# Side-chain replacements in an antibody Fv directed at an EthD domain-containing protein

Target, a bacterial EthD domain-containing protein: MVKMTITFKRQEGMSIEAFKAYRRDVHAPLLFAIPEAKLIRRFVVSFPVDAPNWPEPSYDALVEAWFDTAEDMDALFFSENFRTKVDPDHVNFIDLSSVRRMIAEETVVVP

Starting Fv, with each chain numbered sequentially: VH: QVQLVQSGAEVKKPGSSVKVSCKASGGTSKFYFIHWVRQAPGQGLEWIGRILAVFGFINYNQKFKGRATITADKSTSTAYMELSSLRSEDTAVYYCARIDLFSPRSFEYWGQGTLVTVSS VL: QIQLTQSPSSLSASVGDRVTITCSASSSVGSVYWYQQKPGKAPKAWIYYASNLYSGVPSRFSGSGSGTDYTLTISSLQPEDFATYYCQQLYSLPFTFGGGTKVEIK

The predicted pose of the binder on its target:
Amino acid sequence: MVKMTITFKRQEGMSIEAFKAYRRDVHAPLLFAIPEAKLIRRFVVSFPVDAPNWPEPSYDALVEAWFDTAEDMDALFFSENFRTKVDPDHVNFIDLSSVRRMIAEETVVVP
Amino acid sequence: QVQLVQSGAEVKKPGSSVKVSCKASGGTSKFYFIHWVRQAPGQGLEWIGRILAVFGFINYNQKFKGRATITADKSTSTAYMELSSLRSEDTAVYYCARIDLFSPRSFEYWGQGTLVTVSS
Amino acid sequence: QIQLTQSPSSLSASVGDRVTITCSASSSVGSVYWYQQKPGKAPKAWIYYASNLYSGVPSRFSGSGSGTDYTLTISSLQPEDFATYYCQQLYSLPFTFGGGTKVEIK
Repeated sequence: MVKMTITFKRQEGMSIEAFKAYRRDVHAPLLFAIPEAKLIRRFVVSFPVDAPNWPEPSYDALVEAWFDTAEDMDALFFSENFRTKVDPDHVNFIDLSSVRRMIAEETVVVP
Repeated sequence: QVQLVQSGAEVKKPGSSVKVSCKASGGTSKFYFIHWVRQAPGQGLEWIGRILAVFGFINYNQKFKGRATITADKSTSTAYMELSSLRSEDTAVYYCARIDLFSPRSFEYWGQGTLVTVSS
Repeated sequence: QIQLTQSPSSLSASVGDRVTITCSASSSVGSVYWYQQKPGKAPKAWIYYASNLYSGVPSRFSGSGSGTDYTLTISSLQPEDFATYYCQQLYSLPFTFGGGTKVEIK
């Protein structure tokens, strides 16, 4: 089991509400329409909440995607379908210079 | 089929404003950007900005920020680009172009162009 | 902003010639898009995502490249291919076009 973790800021000129709606209504359908998306075991998107006693968040979204193996993860992200049908949409709602990735394994500390 | 029809040619004085319209017809999707691009006589293409009307989302080329205003009327499927403080260097053909979000990604549909001439 | 440099700016070639147009980006882009423009007309979408032909584009056209360097190739130039060709990046705002390559038939 491996997890792809991605953080990013929204594209300039986009409200947080438009950003959430775009990801839900445009990007998610593009991603989950390709056959390789069946390799994703779990997919979670987290958005900042109002937390006035904490610093402003350094990114606008956290994406987490789980795969059975690193080979399955690569088969999605390096696929021709992802490269041509999904990846070109990222500039429409993501500031691409802000993207940070970590491929991780999880250790459960407290269940 | 998607068609983009623009407003007619305009002659303007320096310092005035122009507002070009772009009416979209055909197609079934509301998920598209209208982009604005200009071409000065004998020159290449220059991107002005874009609007995604369904989300109220607008971007400008920084070169035109403060002078260009892009809007849309969803009820008439019409986008507008207004350029203020016109100069002779703004003489160009102004195009609208459409990118659909669920199809191949480039300027697939173009309006016929609107010639804007800025002269005293 | 990302600058796109097209080379050559113009060329003359004979019918049947192989023609190659280059597009070089000032920094890495995910892909480029190509447009054909004839005099007095709006540009037409020609190639998307570097190598994919739009419907109706003749198979003598091809595109390739990655990162900063892209090409458009016409394998056997035809009289109807007389036009100006533009590359474009849609990777980073502001979106930018190459300066164009004018193709003339001898």

Nothing was tested in an assay; all structures and effects on binding were predicted by a model.

## Heavy-chain Phe57 to Ala

With heavy-chain Phe57 in CDR-H2 replaced by Ala, predicted affinity for the target increased greatly over that of the starting design. The phenyl ring had rested against Gln11, Gly13 and Met14 in a target loop, whereas Ala only grazed Gly13 and Met14. Two hydrogen bonds appeared elsewhere, one between the backbones of heavy-chain Ile58 and target Gly13, the other from heavy-chain Arg50 to the backbone of target Val91. The bulky ring had probably held CDR-H2 too far from the loop for the main chains to pair. This variant became the baseline.

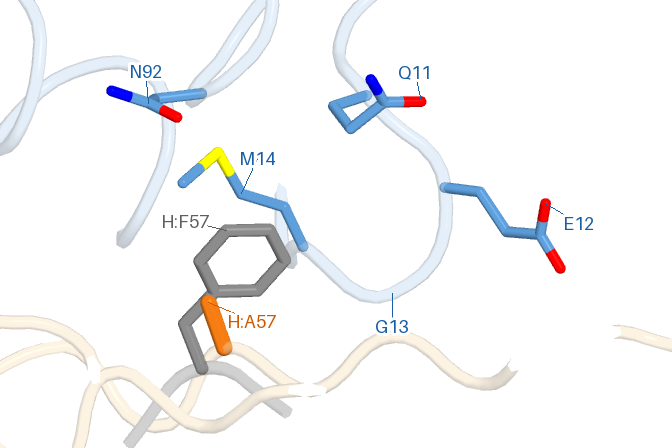
Heavy-chain Phe57 (gray) to Ala (orange), with target Gln11, Glu12, Gly13, Met14 and Asn92 in blue. In every panel, a dashed line is a polar contact in that particular model; the description keeps to bonds found in a majority of the models.

## Light-chain Leu90 to Ile

The light-chain Leu90 to Ile variant showed sharply reduced predicted binding. Leu90, in CDR-L3, had made only marginal contact with target Val91, and the variant could not be placed reliably on the target. So slight a contact did not explain the loss, although branching closer to the backbone may have disturbed the shape of the loop. Leu90 was retained.

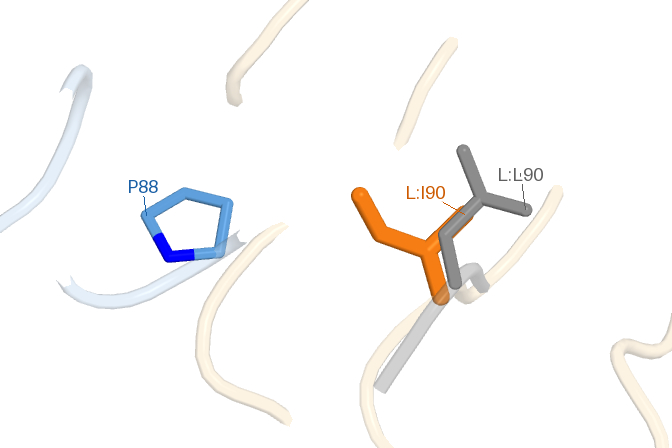
Light-chain Leu90 to Ile, shown with target Pro88.

## Heavy-chain Arg50 to Thr

The modelled interaction made by the heavy-chain Arg50 to Thr variant lost much strength against the baseline. From CDR-H2, Arg50 had formed hydrogen bonds to target Asn92 and the backbone of target Val91. With Thr, no dependable binding arrangement emerged. Thr can donate a hydrogen bond, but it was presumably too short to reach these partners. The replacement was discarded.

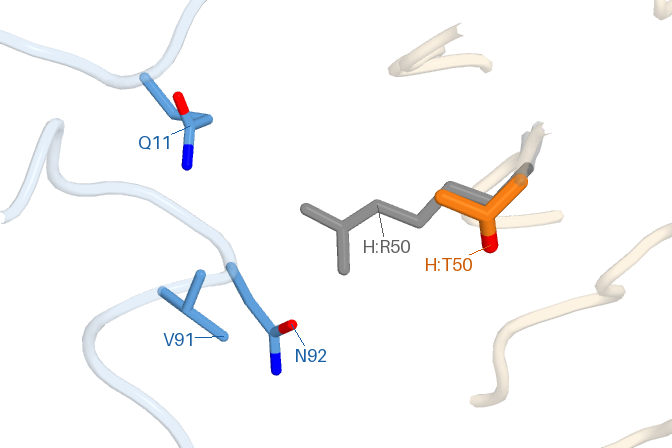
Heavy-chain Arg50 to Thr, overlaid on the baseline pose with target Gln11, Val91 and Asn92.

## Heavy-chain Arg50 to Glu

With Glu in place of heavy-chain Arg50, the target was predicted to be engaged far worse than by the baseline. The position of the Fv was again uncertain. Glu is longer than Thr, but its carboxylate cannot donate a hydrogen bond to the backbone carbonyl of target Val91. Together, the two trials suggested that this site needed both the reach and the donor groups of Arg, which was kept.

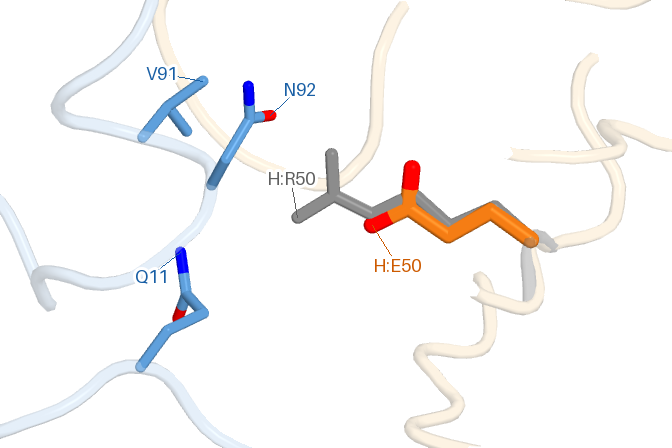
Heavy-chain Arg50 to Glu, overlaid on the baseline pose with target Gln11, Val91 and Asn92.

## Heavy-chain Phe102 to Tyr

The heavy-chain Phe102 to Tyr variant was expected to bind less tightly than the baseline. Phe102, in CDR-H3, lay against Val26 and Leu30 on a helical part of the target. Tyr preserved both contacts and added a hydrogen bond to the backbone of target Asp25, so the contacts alone did not account for the decline. The new bond may not have repaid the cost of stripping water from the hydroxyl. The baseline was unchanged.

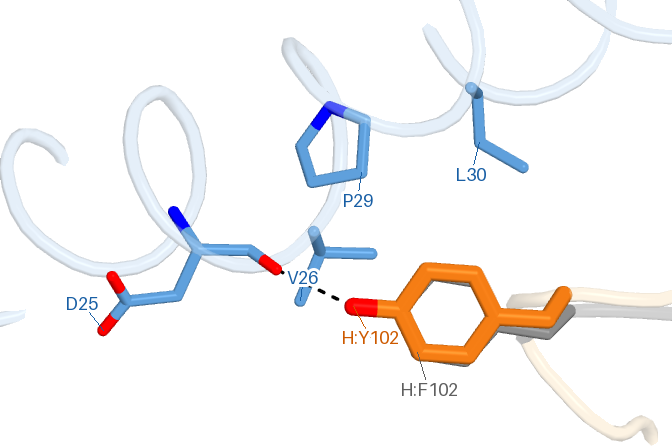
Heavy-chain Phe102 to Tyr, shown with target Asp25, Val26, Pro29 and Leu30.

## Light-chain Leu93 to Gln

Replacing light-chain Leu93 with Gln strongly destabilized the predicted complex. Leu93, in CDR-L3, had leaned on target Gln11, and the variant had no well-defined placement. A polar target residue does not necessarily call for a polar partner: Leu may have covered the methylene groups of Gln11 in a way that a flexible amide side chain could not. Leu93 stayed.

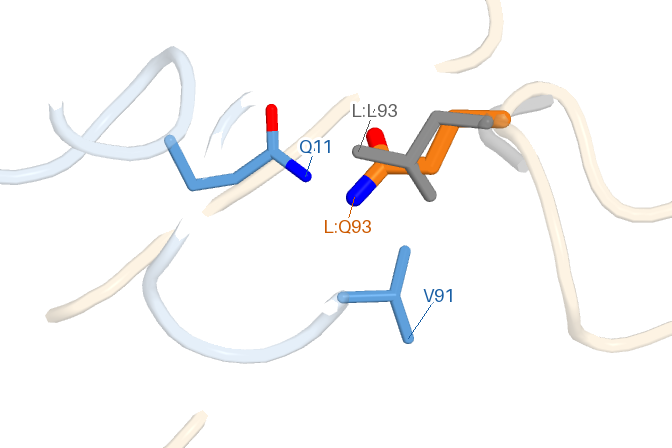
Light-chain Leu93 to Gln, overlaid on the baseline pose with target Gln11 and Val91.

## Heavy-chain Phe102 to Val

The computed affinity of the heavy-chain Phe102 to Val variant decreased. Val lost the contact with target Val26 and only brushed target Leu30. Nonpolar character alone thus seemed insufficient, and the reach of the ring was probably needed to span both residues. The replacement was not carried forward.

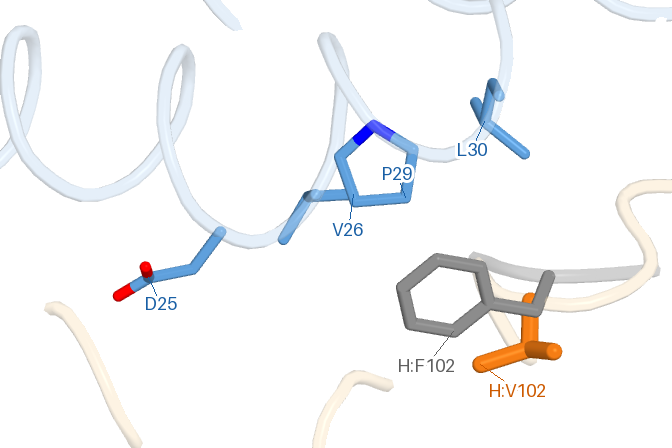
Heavy-chain Phe102 to Val, shown with target Asp25, Val26, Pro29 and Leu30.

## Heavy-chain Leu52 to Ile and Phe102 to Arg, with light-chain Phe95 to Met

The variant combining heavy-chain Leu52 to Ile, heavy-chain Phe102 to Arg and light-chain Phe95 to Met showed greatly reduced binding in the model. In CDR-H2, Ile52 met target Tyr22 as Leu had. Arg102 exchanged the packing against target Val26 and Leu30 for a hydrogen bond to the backbone of target Asp25, and Met95 in CDR-L3 failed to hold the contact with target Val91. Heavy-chain Phe31 gained a contact with target Asp25. Loss of nonpolar packing at two sites was a plausible cause, but the effects could not be separated. None of the replacements was kept.

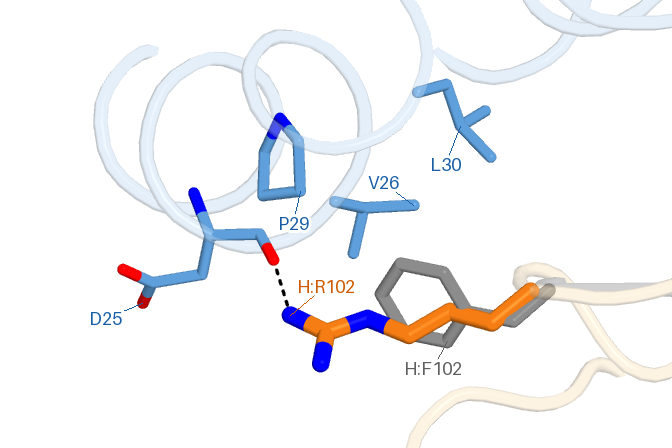
Heavy-chain Phe102 to Arg, shown with target Asp25, Val26, Pro29 and Leu30.

## Heavy-chain Pro104 to His

The predicted interaction made by the heavy-chain Pro104 to His variant gained strength over the baseline. Neither residue at this CDR-H3 position touched the target consistently. Elsewhere in the heavy chain, Phe31 gained contact with target Asp25 and Phe102 with target Pro29, while Phe55 lost contact with target Val26. The benefit was probably indirect, with removal of the rigid proline letting the loop settle differently. This variant became the baseline.

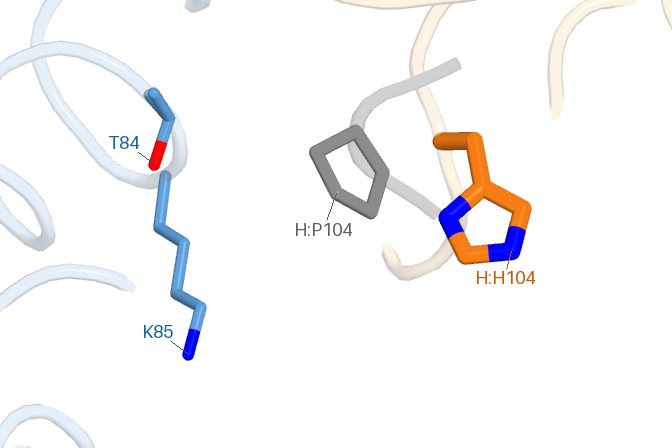
Heavy-chain Pro104 to His, shown with target Thr84 and Lys85.

## Heavy-chain Phe102 to Tyr alongside His104

With heavy-chain Phe102 to Tyr introduced into the new baseline, the target was again predicted to be engaged less well. Tyr bonded to the backbone of target Asp25 and stayed against Val26 and Leu30, but lost Pro29, while heavy-chain Phe55 regained target Val26. Because Tyr had also fared worse before the Pro29 contact existed, a penalty for the hydroxyl was the simpler inference. Phe102 was retained.

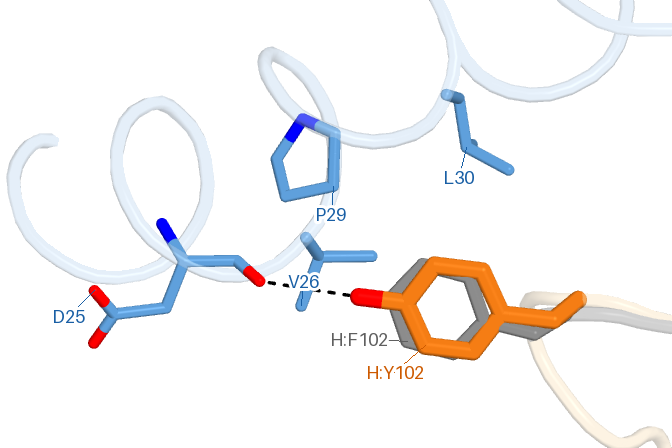
Heavy-chain Phe102 to Tyr, shown with target Asp25, Val26, Pro29 and Leu30.

## Heavy-chain Phe31 to Arg and Asn59 to Tyr, with light-chain Tyr49 to Asn

The variant carrying heavy-chain Phe31 to Arg, heavy-chain Asn59 to Tyr and light-chain Tyr49 to Asn was expected to bind far less tightly than the baseline. In CDR-H1, Arg31 only skimmed target Asp25 and Val26, where Phe had packed. In CDR-H2, Tyr59 lay against target Gln11 and Glu12 but lacked the hydrogen bond from Asn to the Glu12 backbone. In CDR-L2, Asn49 still touched target Thr84 without bonding to its backbone.

Heavy-chain Arg105 also lost its packing and salt bridge with target Asp89. New contacts from heavy-chain Phe55 to target Val26 and from light-chain Leu93 to target Val91 apparently did not compensate. No single replacement could be blamed, and all were dropped.

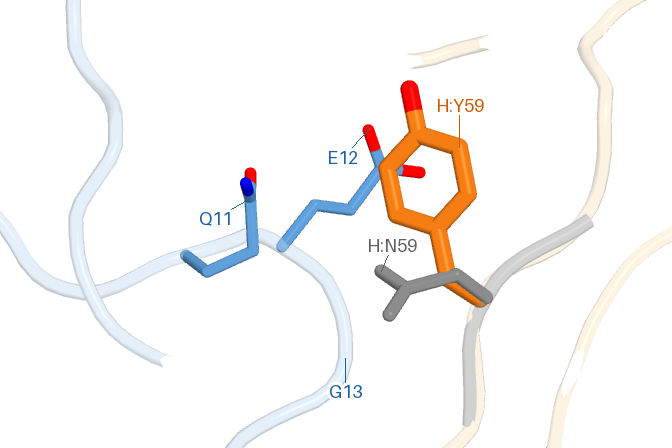
Heavy-chain Asn59 to Tyr, shown with target Gln11, Glu12 and Gly13.

## Light-chain Tyr49 to Ser

Replacing light-chain Tyr49 with Ser left the predicted stability of the complex about unchanged. Ser kept contact with target Thr84 but lost the hydrogen bond to its backbone, and light-chain Leu93 picked up target Val91. The ring and its bond therefore appeared dispensable, suggesting that their loss alone had not caused the preceding result. The baseline kept Tyr49.

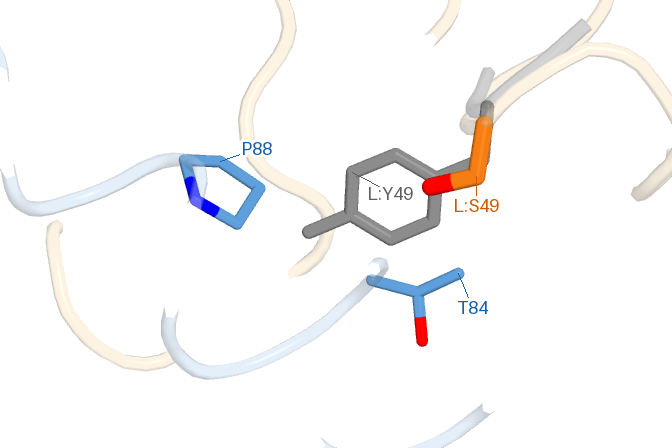
Light-chain Tyr49 to Ser, shown with target Thr84 and Pro88.

## Heavy-chain Phe33 to His, Leu101 to Tyr and Phe102 to Met

With heavy-chain Phe33 to His, Leu101 to Tyr and Phe102 to Met combined, predicted affinity decreased steeply. His33 in CDR-H1 maintained the contact with target Asn92. In CDR-H3, Tyr101 kept target Val26 but lost Tyr22, and Met102 made only glancing contact with target Asp25 and Val26, whereas Phe had covered Val26, Pro29 and Leu30. The backbone bond between heavy-chain Ile58 and target Gly13 disappeared, although heavy-chain Phe55 gained target Val26. A poorer fit to the nonpolar patch probably contributed, but individual effects were unresolved. The variant was set aside.

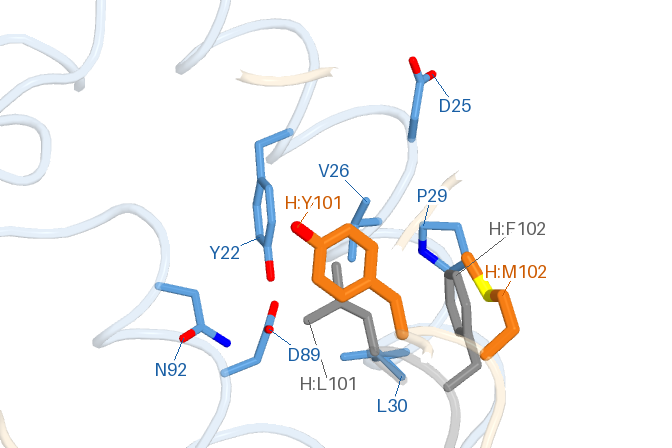
Heavy-chain Leu101 to Tyr and Phe102 to Met, shown with target residues including Tyr22, Val26, Pro29 and Leu30.

## Heavy-chain Gly56 to His and Ile99 to Gln, with light-chain Tyr91 to Ser

The variant with heavy-chain Gly56 to His, heavy-chain Ile99 to Gln and light-chain Tyr91 to Ser showed improved predicted binding. Both before and after, position 56 in CDR-H2 lightly touched target Gly13, position 99 in CDR-H3 had no persistent target contact, and position 91 in CDR-L3 grazed target Val91 and Leu96. The contacts did not explain the gain, and no replacement could be credited alone. All three entered the baseline.

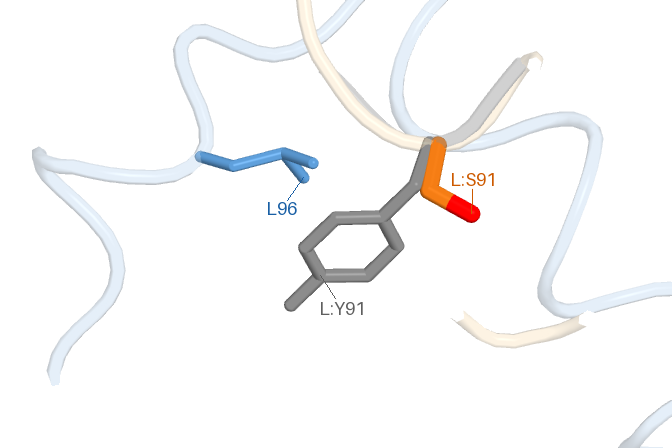
Light-chain Tyr91 to Ser, shown with target Leu96.

## Heavy-chain Phe33 to Asn

The computed interaction made by the heavy-chain Phe33 to Asn variant was far weaker than that of the baseline. Packing of the ring against target Asn92 gave way to a hydrogen bond. Heavy-chain Arg50 also gained a bond to the Asn92 backbone, and heavy-chain Phe55 a contact with target Val26. The broad ring surface was probably worth more than polar bonds formed in competition with water. Phe33 was retained.

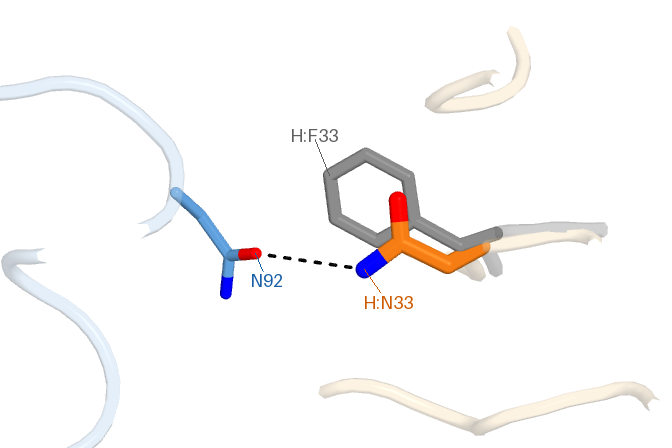
Heavy-chain Phe33 to Asn, shown with target Asn92.

## Final design and the preferences of the target

The best design carried heavy-chain Gly56 to His, Phe57 to Ala, Ile99 to Gln and Pro104 to His, with light-chain Tyr91 to Ser. It was predicted to bind far better than the starting Fv, and its interface was modelled with confidence.

Final sequence: VH: QVQLVQSGAEVKKPGSSVKVSCKASGGTSKFYFIHWVRQAPGQGLEWIGRILAVFHAINYNQKFKGRATITADKSTSTAYMELSSLRSEDTAVYYCARQDLFSHRSFEYWGQGTLVTVSS VL: QIQLTQSPSSLSASVGDRVTITCSASSSVGSVYWYQQKPGKAPKAWIYYASNLYSGVPSRFSGSGSGTDYTLTISSLQPEDFATYYCQQLSSLPFTFGGGTKVEIK

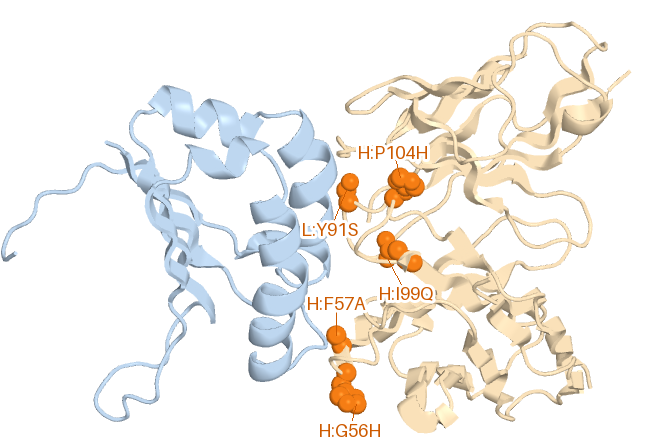
The whole final complex, with the target in pale blue, the Fv in pale orange and side chains differing from the start as orange spheres.

The predictions favored nonpolar side chains over the helical surface around target Tyr22 and Val26, supplied by heavy-chain Phe31, Leu52, Phe55, Leu101 and Phe102. At position 102, Phe was preferred to both Tyr and Val. Around target Val91 and Asn92, they favored a long hydrogen-bond donor, heavy-chain Arg50, and an aromatic ring, heavy-chain Phe33, with light-chain Phe95 adding packing.

Along the target loop from Gln11 to Met14, they favored nonpolar light-chain Leu93 and a small residue at heavy-chain position 57, beside the bonds from heavy-chain Ile58 and Asn59 to the target backbone. Salt bridges joined heavy-chain Arg105 to target Asp89 and heavy-chain framework Lys65 to target Glu12, although neither was tested directly. Light-chain position 49 tolerated Ser.

The predictions disfavored shortening heavy-chain Arg50 or reversing its charge, and giving up nonpolar packing for an extra hydrogen bond. They also distinguished residues with little or no target contact, favoring His over Pro at heavy-chain position 104 and Leu over Ile at light-chain position 90.